# Editing a minibinder against a PTS EIIB domain

The target is a PTS EIIB type-3 domain-containing protein from Entomoplasmatales.

Target sequence: MKEIKGLILCSGGYSSSIISNRLNELGEEYNLKFEEGGYGNDNISALGDKYDLILFAPHLSMYFDEYEDVLLEKNVPLIQIESREYVSSNVEILFNRILEVLSL

Starting binder sequence: SDEAEFRELGYDAMADLLKVAQGKMSLEDFKEVLDMILDSMPKGALSEEQKEALKNGKTVKELLDLFVKFFGVDEMMREIAERIIKALNN

In silico complex, binder last:
Amino acid sequence: MKEIKGLILCSGGYSSSIISNRLNELGEEYNLKFEEGGYGNDNISALGDKYDLILFAPHLSMYFDEYEDVLLEKNVPLIQIESREYVSSNVEILFNRILEVLSL
Amino acid sequence: SDEAEFRELGYDAMADLLKVAQGKMSLEDFKEVLDMILDSMPKGALSEEQKEALKNGKTVKELLDLFVKFFGVDEMMREIAERIIKALNN
Repeated sequence: MKEIKGLILCSGGYSSSIISNRLNELGEEYNLKFEEGGYGNDNISALGDKYDLILFAPHLSMYFDEYEDVLLEKNVPLIQIESREYVSSNVEILFNRILEVLSL
Repeated sequence: SDEAEFRELGYDAMADLLKVAQGKMSLEDFKEVLDMILDSMPKGALSEEQKEALKNGKTVKELLDLFVKFFGVDEMMREIAERIIKALNN
């Protein structure tokens, strides 16, 4: 089964380890892995070549449109994480949306 | 760390406030999300008085002023705040 690689972007390279750890636990069944990264550290086109899915932390919403166009051309989904999803009690809601986007 | 988590949650709240300023989210919906964000913060990061002030904010401008006062201004907060101000003047 081919590994599916997701990247979670935030402003300073920080993201909640609880959220990413929980997503990796839920993704184990699907061979779906999540890495964390900082917004602006890498070129968006290069990220689209490395990952099968890109997710934006809630505070990056103002940059979504810029990234969406480039990633669409590469057939790499971009998911805007909503604030309601970015808490430990609701991470499964986010995960279900990820599965839907990936048709899993 | 608790400080990094506090900072990021503040940015998340400010980004949602920007959606309110842009007409993409209602203030009522923002208040529900705000409650969740405040409940997720490290213990003692904000006083109960500060949390109450945010919960009772009535306008985008009032909430923006409170966020700037309570979270301080760094480059990310300034950038989001400037977009909120621009949206309010539109």

All structures and outcomes here are computed predictions rather than measurements, and real binding may differ.

## Charged side chains across the interface

Is changing binder glutamate 8 to serine, glutamate 32 to arginine and glutamate 79 to alanine harmful or helpful to the complex?

Prediction: Very harmful, so the starting sequence remains the working design. Originally, Glu8 rests against target Tyr14 and His59, Glu32 forms a salt bridge with target Arg84, and Glu79 hydrogen-bonds to target Tyr63. The variant cannot be placed reliably. Arg32 could repel target Arg84, but that edit is not isolated.

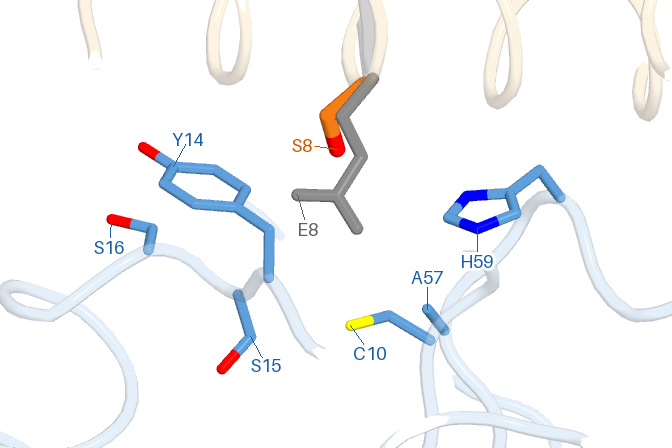
Binder glutamate 8 to serine, overlaid on the earlier pose, with the old side chain gray, the new one orange and target residues, including Tyr14 and His59, blue. In every panel, a dashed line is a polar contact in that particular model; the discussion ignores those that don't recur across predictions.

Is the variant with binder arginine 83 to lysine an improvement over the working design?

Prediction: No, it is on par and is not kept. Both residues lie against target Met62, probably because either can offer the hydrocarbon stretch below its charged tip.

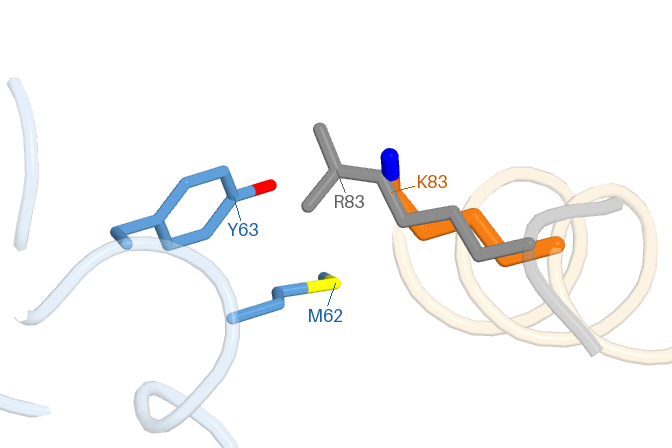
Binder arginine 83 to lysine, beside target Met62 and Tyr63.

True or false: changing binder glutamate 8 to aspartate would favor binding.

Prediction: False; binding is expected to stay about the same, and Glu8 remains. The shorter acid still meets target His59 and trades contact with target Tyr14 for the neighboring Ser15, apparently an even exchange.

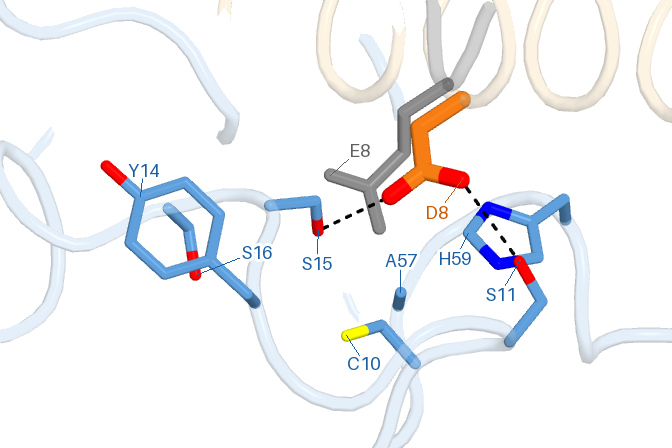
Binder glutamate 8 to aspartate, near target Tyr14, Ser15 and His59.

On a budget that covers only variants that improve binding, does binder lysine 19 to tyrosine qualify?

Prediction: It does not; predicted binding drops sharply. Lys19 pairs with the negative charge of target Glu82, while the variant has no dependable binding position. A bulky, neutral ring cannot replace that salt bridge, which may explain the loss.

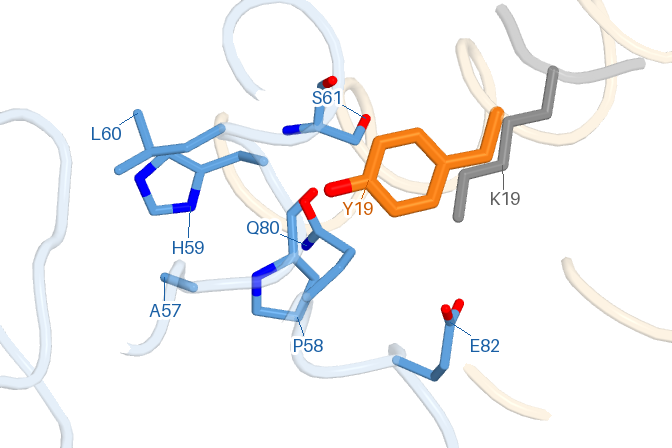
Binder lysine 19 to tyrosine, overlaid on the earlier pose near target Ser61, Gln80 and Glu82.

Does changing binder aspartate 12 to leucine, lysine 19 to arginine and valine 33 to tryptophan give a stronger binder?

Prediction: No, a much weaker one in the model. In the working design, Asp12 hydrogen-bonds to target His59, Lys19 pairs with target Glu82, and Val33 sits against target Arg84. Tryptophan might crowd that last contact, but with no trustworthy complex to inspect, any of the edits could be responsible.

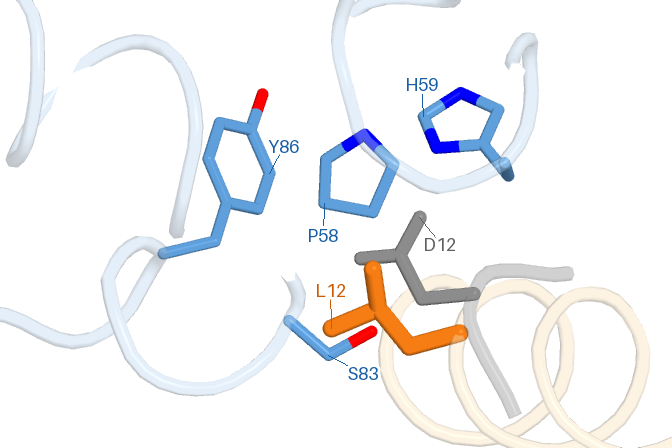
Binder aspartate 12 to leucine, among target Pro58, His59, Ser83 and Tyr86.

## Around target His59 and Met62

Is binder arginine 83 to tyrosine harmful or helpful to the complex?

Prediction: Neither; it is roughly neutral, and Arg83 stays. The ring takes over the contact with target Met62. Binder Met76 gains contact with target Ser11, while binder Glu79 loses its contact with target Met62. Position 83 seems not to need a positive charge.

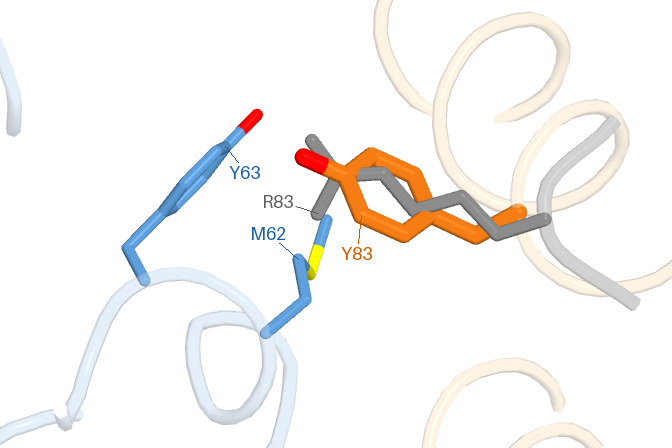
Binder arginine 83 to tyrosine, beside target Met62 and Tyr63.

Is the variant with binder alanine 15 to leucine, isoleucine 37 to leucine and methionine 76 to tyrosine an improvement?

Prediction: No, it is a large step backward. Before the edits, Ala15 sits against target His59, Ile37 grazes target Ser83, and Met76 skims target Ser11, His59 and Met62. Afterward, the binder's placement is uncertain. Extra bulk near target His59 is a possible cause, though the edits are not separated.

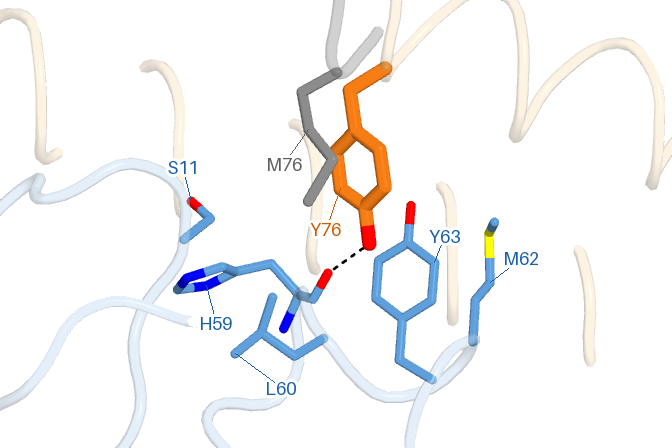
Binder methionine 76 to tyrosine, near target Ser11, His59 and Met62.

True or false: relative to the working design, binder alanine 15 to serine would favor binding.

Prediction: True; modelled binding improves, and the edit joins the working design. Binder Ser15 keeps the contact with target His59 and adds a hydrogen bond to its backbone. The hydroxyl probably helps here by supplying a polar partner with little extra bulk.

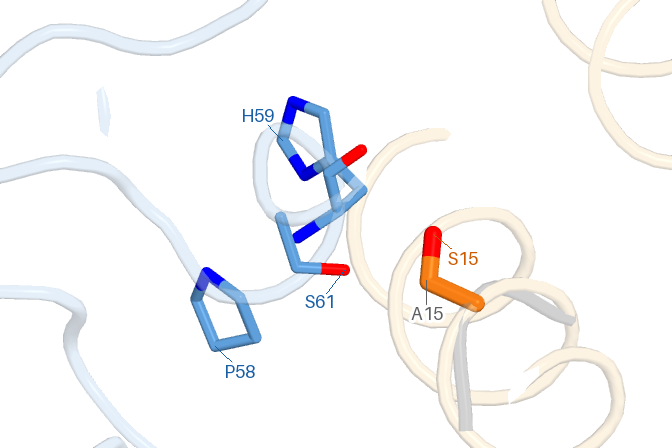
Binder alanine 15 to serine, with target Pro58, His59 and Ser61.

If only improved binding is worth paying for, does combining binder glutamate 8 to serine, aspartate 29 to glutamine and arginine 83 to leucine qualify?

Prediction: It does not; computed binding falls steeply, and no convincing complex emerges. In the working design, Glu8 now hydrogen-bonds to target Ser11 and His59, Asp29 only brushes target Arg84, and Arg83 leans on target Met62. Serine may be too short to replace Glu8, although the other edits could contribute.

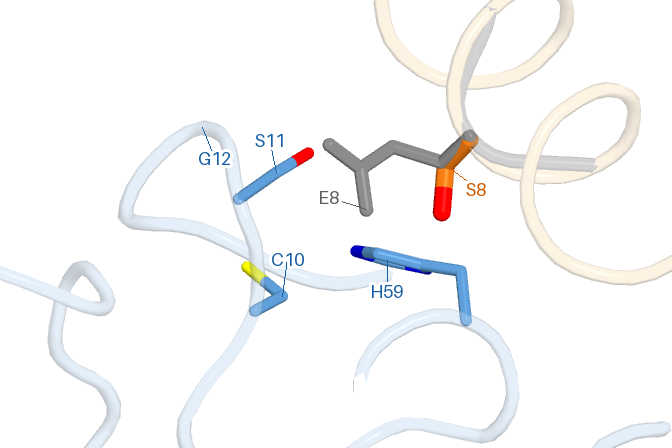
Binder glutamate 8 to serine, overlaid on the earlier pose near target Ser11, Gly12 and His59.

Is the variant with binder glutamate 8 to serine, valine 33 to tyrosine and methionine 76 to isoleucine a stronger binder?

Prediction: No, it is predicted to be far weaker, with no settled position on the target. The edits replace Glu8, which bonds to target Ser11 and His59, enlarge the residue against target Arg84, and alter the lightly engaged Met76. Serine at binder position 8 again accompanies a large loss, but never as a lone edit.

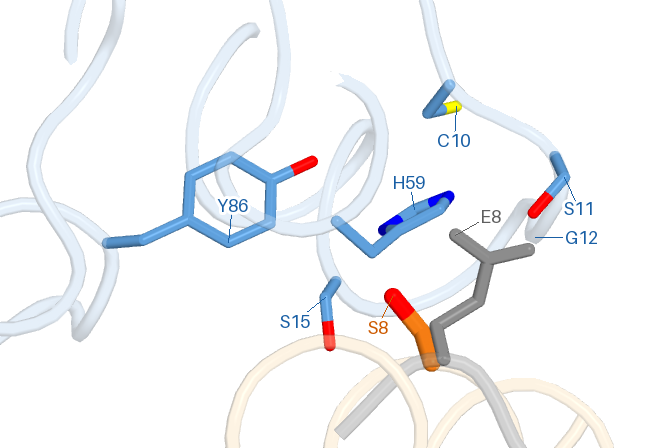
Binder glutamate 8 to serine, near target Ser11, His59 and Tyr86.

## Along target Glu82 to Val87

With serine now at binder position 15, is binder lysine 19 to tyrosine harmful or helpful?

Prediction: Very harmful, as before. Lys19 still forms its salt bridge with target Glu82 in the working design, and the tyrosine variant again cannot be positioned with confidence. Lost charge and added bulk both remain plausible reasons.

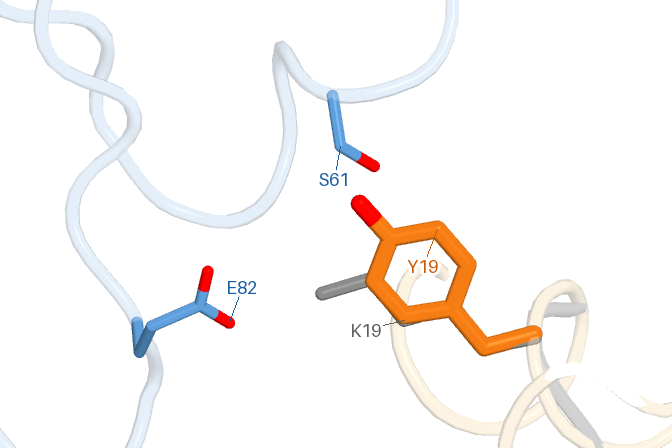
Binder lysine 19 to tyrosine, overlaid on the earlier pose beside target Ser61 and Glu82.

Is the variant with binder aspartate 12 to isoleucine, glutamate 79 to lysine and alanine 81 to lysine an improvement?

Prediction: Yes, a large improvement, and all three edits are carried forward. Asp12 touches target Pro58 and hydrogen-bonds to target His59; Ile12 gives up those bonds and nestles against target Pro58 and Tyr86, whose rings suit a nonpolar side chain. Lys79 only grazes target Met62 and Tyr63, losing the hydrogen bond Glu79 makes to the latter. Position 81 has no steady target contact either way.

Elsewhere, binder Glu5 comes to rest on target Tyr14 and bonds to the backbone of target Tyr14 and Ser15. The new packing and these bonds may explain the gain, but no single edit can take the credit.

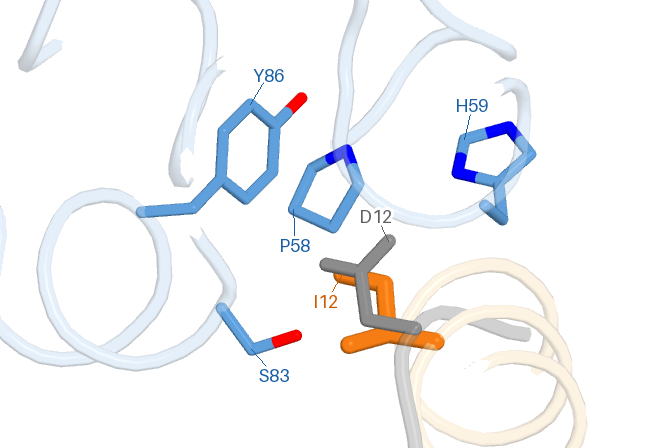
Binder aspartate 12 to isoleucine, among target Pro58, His59, Ser83 and Tyr86.

True or false: binder valine 33 to alanine would favor binding.

Prediction: False; it is expected to disfavor binding strongly. Val33 presses against target Arg84, whereas Ala33 merely brushes target Ser83. The salt bridge from binder Glu32 to target Arg84 also disappears, suggesting that valine holds the arginine where the acid can reach it.

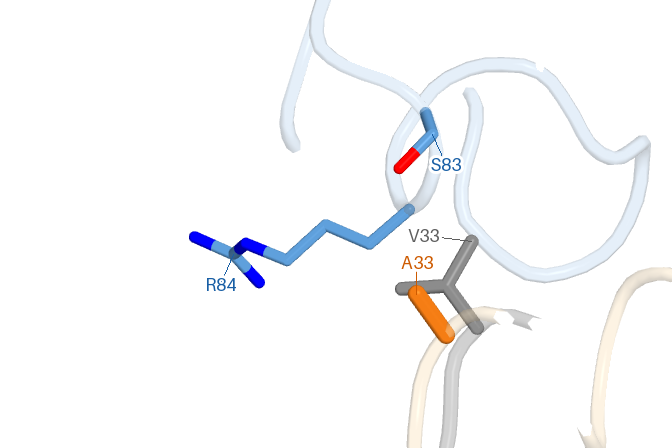
Binder valine 33 to alanine, beside target Ser83 and Arg84.

With funds only for better binders, does combining binder tyrosine 11 to phenylalanine, serine 15 to arginine and valine 33 to glutamine qualify?

Prediction: It does not; predicted binding goes far down, and the arrangement of the complex becomes unreliable. In the working design, binder Tyr11 and Ser15 both touch target His59, and Val33 supports target Arg84. Arginine may be too large for position 15, or glutamine too polar for position 33; the variant cannot tell these apart.

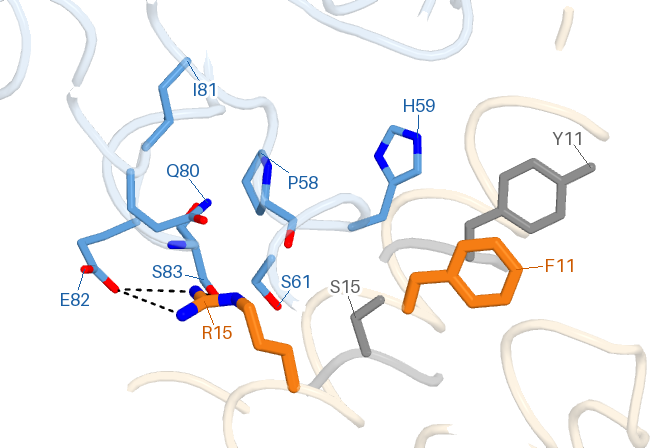
Binder serine 15 to arginine and tyrosine 11 to phenylalanine, near target Pro58, His59, Ser61 and Glu82.

Does changing binder methionine 36 to phenylalanine, serine 40 to alanine and arginine 83 to lysine give a stronger binder?

Prediction: No, it is modelled as much weaker. Phe36 keeps the contact with target Arg84, and Lys83 the one with target Met62. Position 40 loses a faint touch on target Val87, and binder Glu8 loses a hydrogen bond to target Ser11. These modest changes do not explain so large a drop.

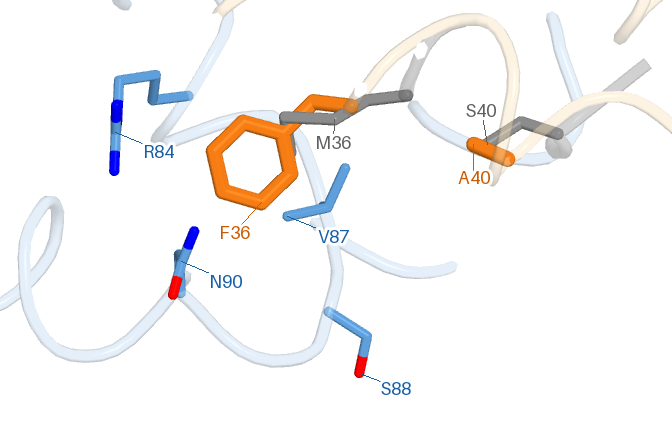
Binder methionine 36 to phenylalanine and serine 40 to alanine, near target Arg84, Val87 and Ser88.

Is binder serine 40 to alanine, on its own, harmful or helpful?

Prediction: Helpful, and it enters the working design. Either residue only skims target Val87, so the benefit may be indirect, perhaps through alanine's preference for helices. Binder Ser15 gains a hydrogen bond to target Ser61, and binder Glu8 exchanges a hydrogen bond to target Ser11 for packing against it.

Since arginine 83 to lysine is neutral in the starting design, suspicion for the previous variant's loss falls on binder Phe36, alone or in combination.

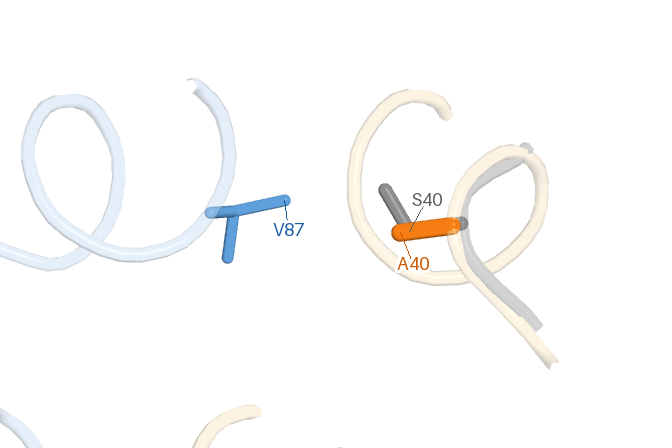
Binder serine 40 to alanine, beside target Val87.

## The binder's first helix

Is the variant with binder glutamate 8 to tyrosine an improvement over the working design?

Prediction: No, it is a step backward. Glu8 hydrogen-bonds to target Tyr86 and to the backbone of target Ser11 and Gly12; loop backbones often make good partners for a carboxylate. Tyr8 still touches target Tyr86 but bonds to target His59 instead, and binder Asp2 and Glu5 lose hydrogen bonds to target Tyr14. Gains elsewhere, including a restored salt bridge from binder Lys19 to target Glu82, apparently do not compensate.

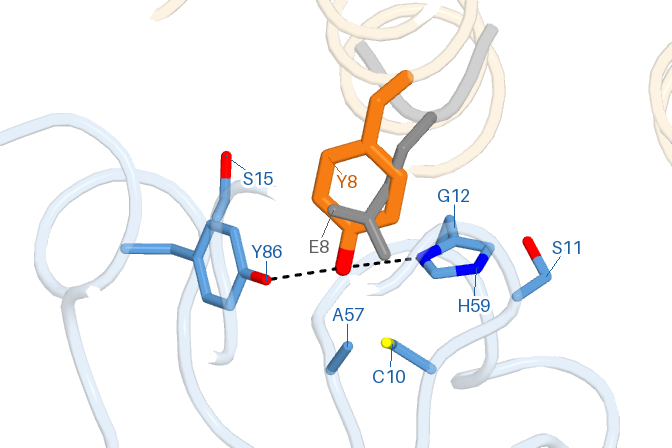
Binder glutamate 8 to tyrosine, among target Ser11, Gly12, His59 and Tyr86.

True or false: binder glutamate 5 to leucine would favor binding.

Prediction: False; computed binding weakens. Glu5 hydrogen-bonds to the backbone of target Tyr14 and Ser15 and to that serine's side chain. Leucine's side chain cannot make such bonds and scarcely reaches target Ser15. Binder Asp2 and Glu8 also lose bonds to target Tyr14 and Ser11, respectively. Although other contacts form, Glu5 seems to help anchor this end of the helix.

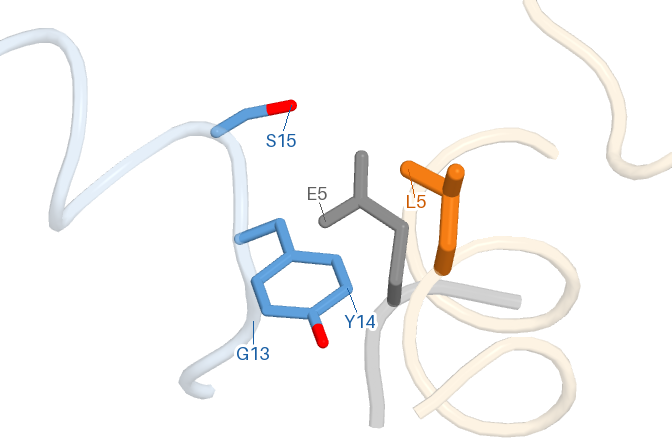
Binder glutamate 5 to leucine, near target Gly13, Tyr14 and Ser15.

If the budget is reserved for gains in binding, does binder serine 15 to alanine qualify?

Prediction: It does not; predicted binding is flat, and serine stays. Alanine loses the hydrogen bond to target Ser61 but still lies against target His59. The hydroxyl that helps in the starting design seems dispensable here, perhaps because the helix has gained other anchors.

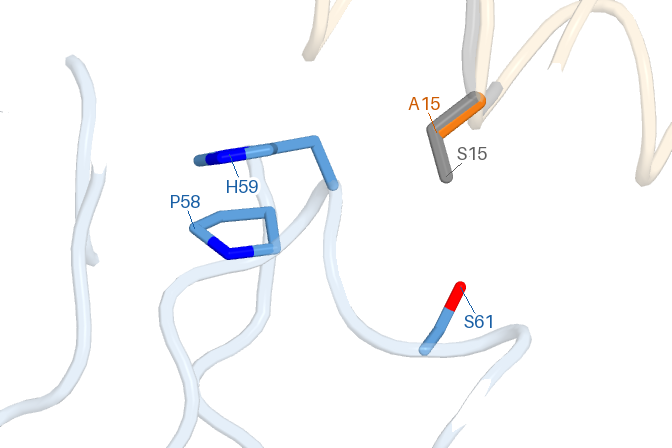
Binder serine 15 to alanine, with target Pro58, His59 and Ser61.

## The interface as a whole

The best design carries aspartate 12 to isoleucine, alanine 15 to serine, serine 40 to alanine, glutamate 79 to lysine and alanine 81 to lysine. It is predicted to bind far better than the start, with a confidently modelled interface.

Final binder sequence: SDEAEFRELGYIAMSDLLKVAQGKMSLEDFKEVLDMILDAMPKGALSEEQKEALKNGKTVKELLDLFVKFFGVDEMMRKIKERIIKALNN

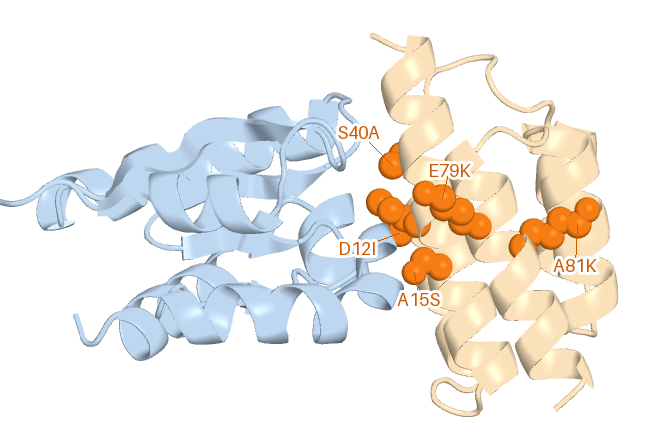
The final complex, with the target pale blue, the binder pale orange and side chains that differ from the start as orange spheres.

What does this target want from a binder?

The predictions favor acidic, hydrogen-bonding side chains facing the target's Ser11 to Ser15 stretch, supplied by binder Asp2, Glu5 and Glu8. Farther along that helix, the best design sets nonpolar Ile12 against target Pro58 and Tyr86, Tyr11 and a small residue at position 15 against target His59, and Asp16 in a hydrogen bond with target Ser83.

At target Arg84, they favor a negative charge from binder Glu32, backed by packing from binder Val33 and Met36. Nearby, binder position 40 does better with alanine than serine. Target Met62, met by binder Ile80 and Arg83, appears less demanding, since lysine or tyrosine at position 83 serves about as well in the starting design.

The predictions argue against replacing binder Glu5 with leucine or Glu8 with tyrosine, and against shrinking Val33 to alanine. Tyrosine at binder position 19 also fares badly, although Lys19's salt bridge is absent from the final interface. Bulky replacements at binder positions 15, 33 and 36 deserve caution, with the caveat that they appear only alongside other edits.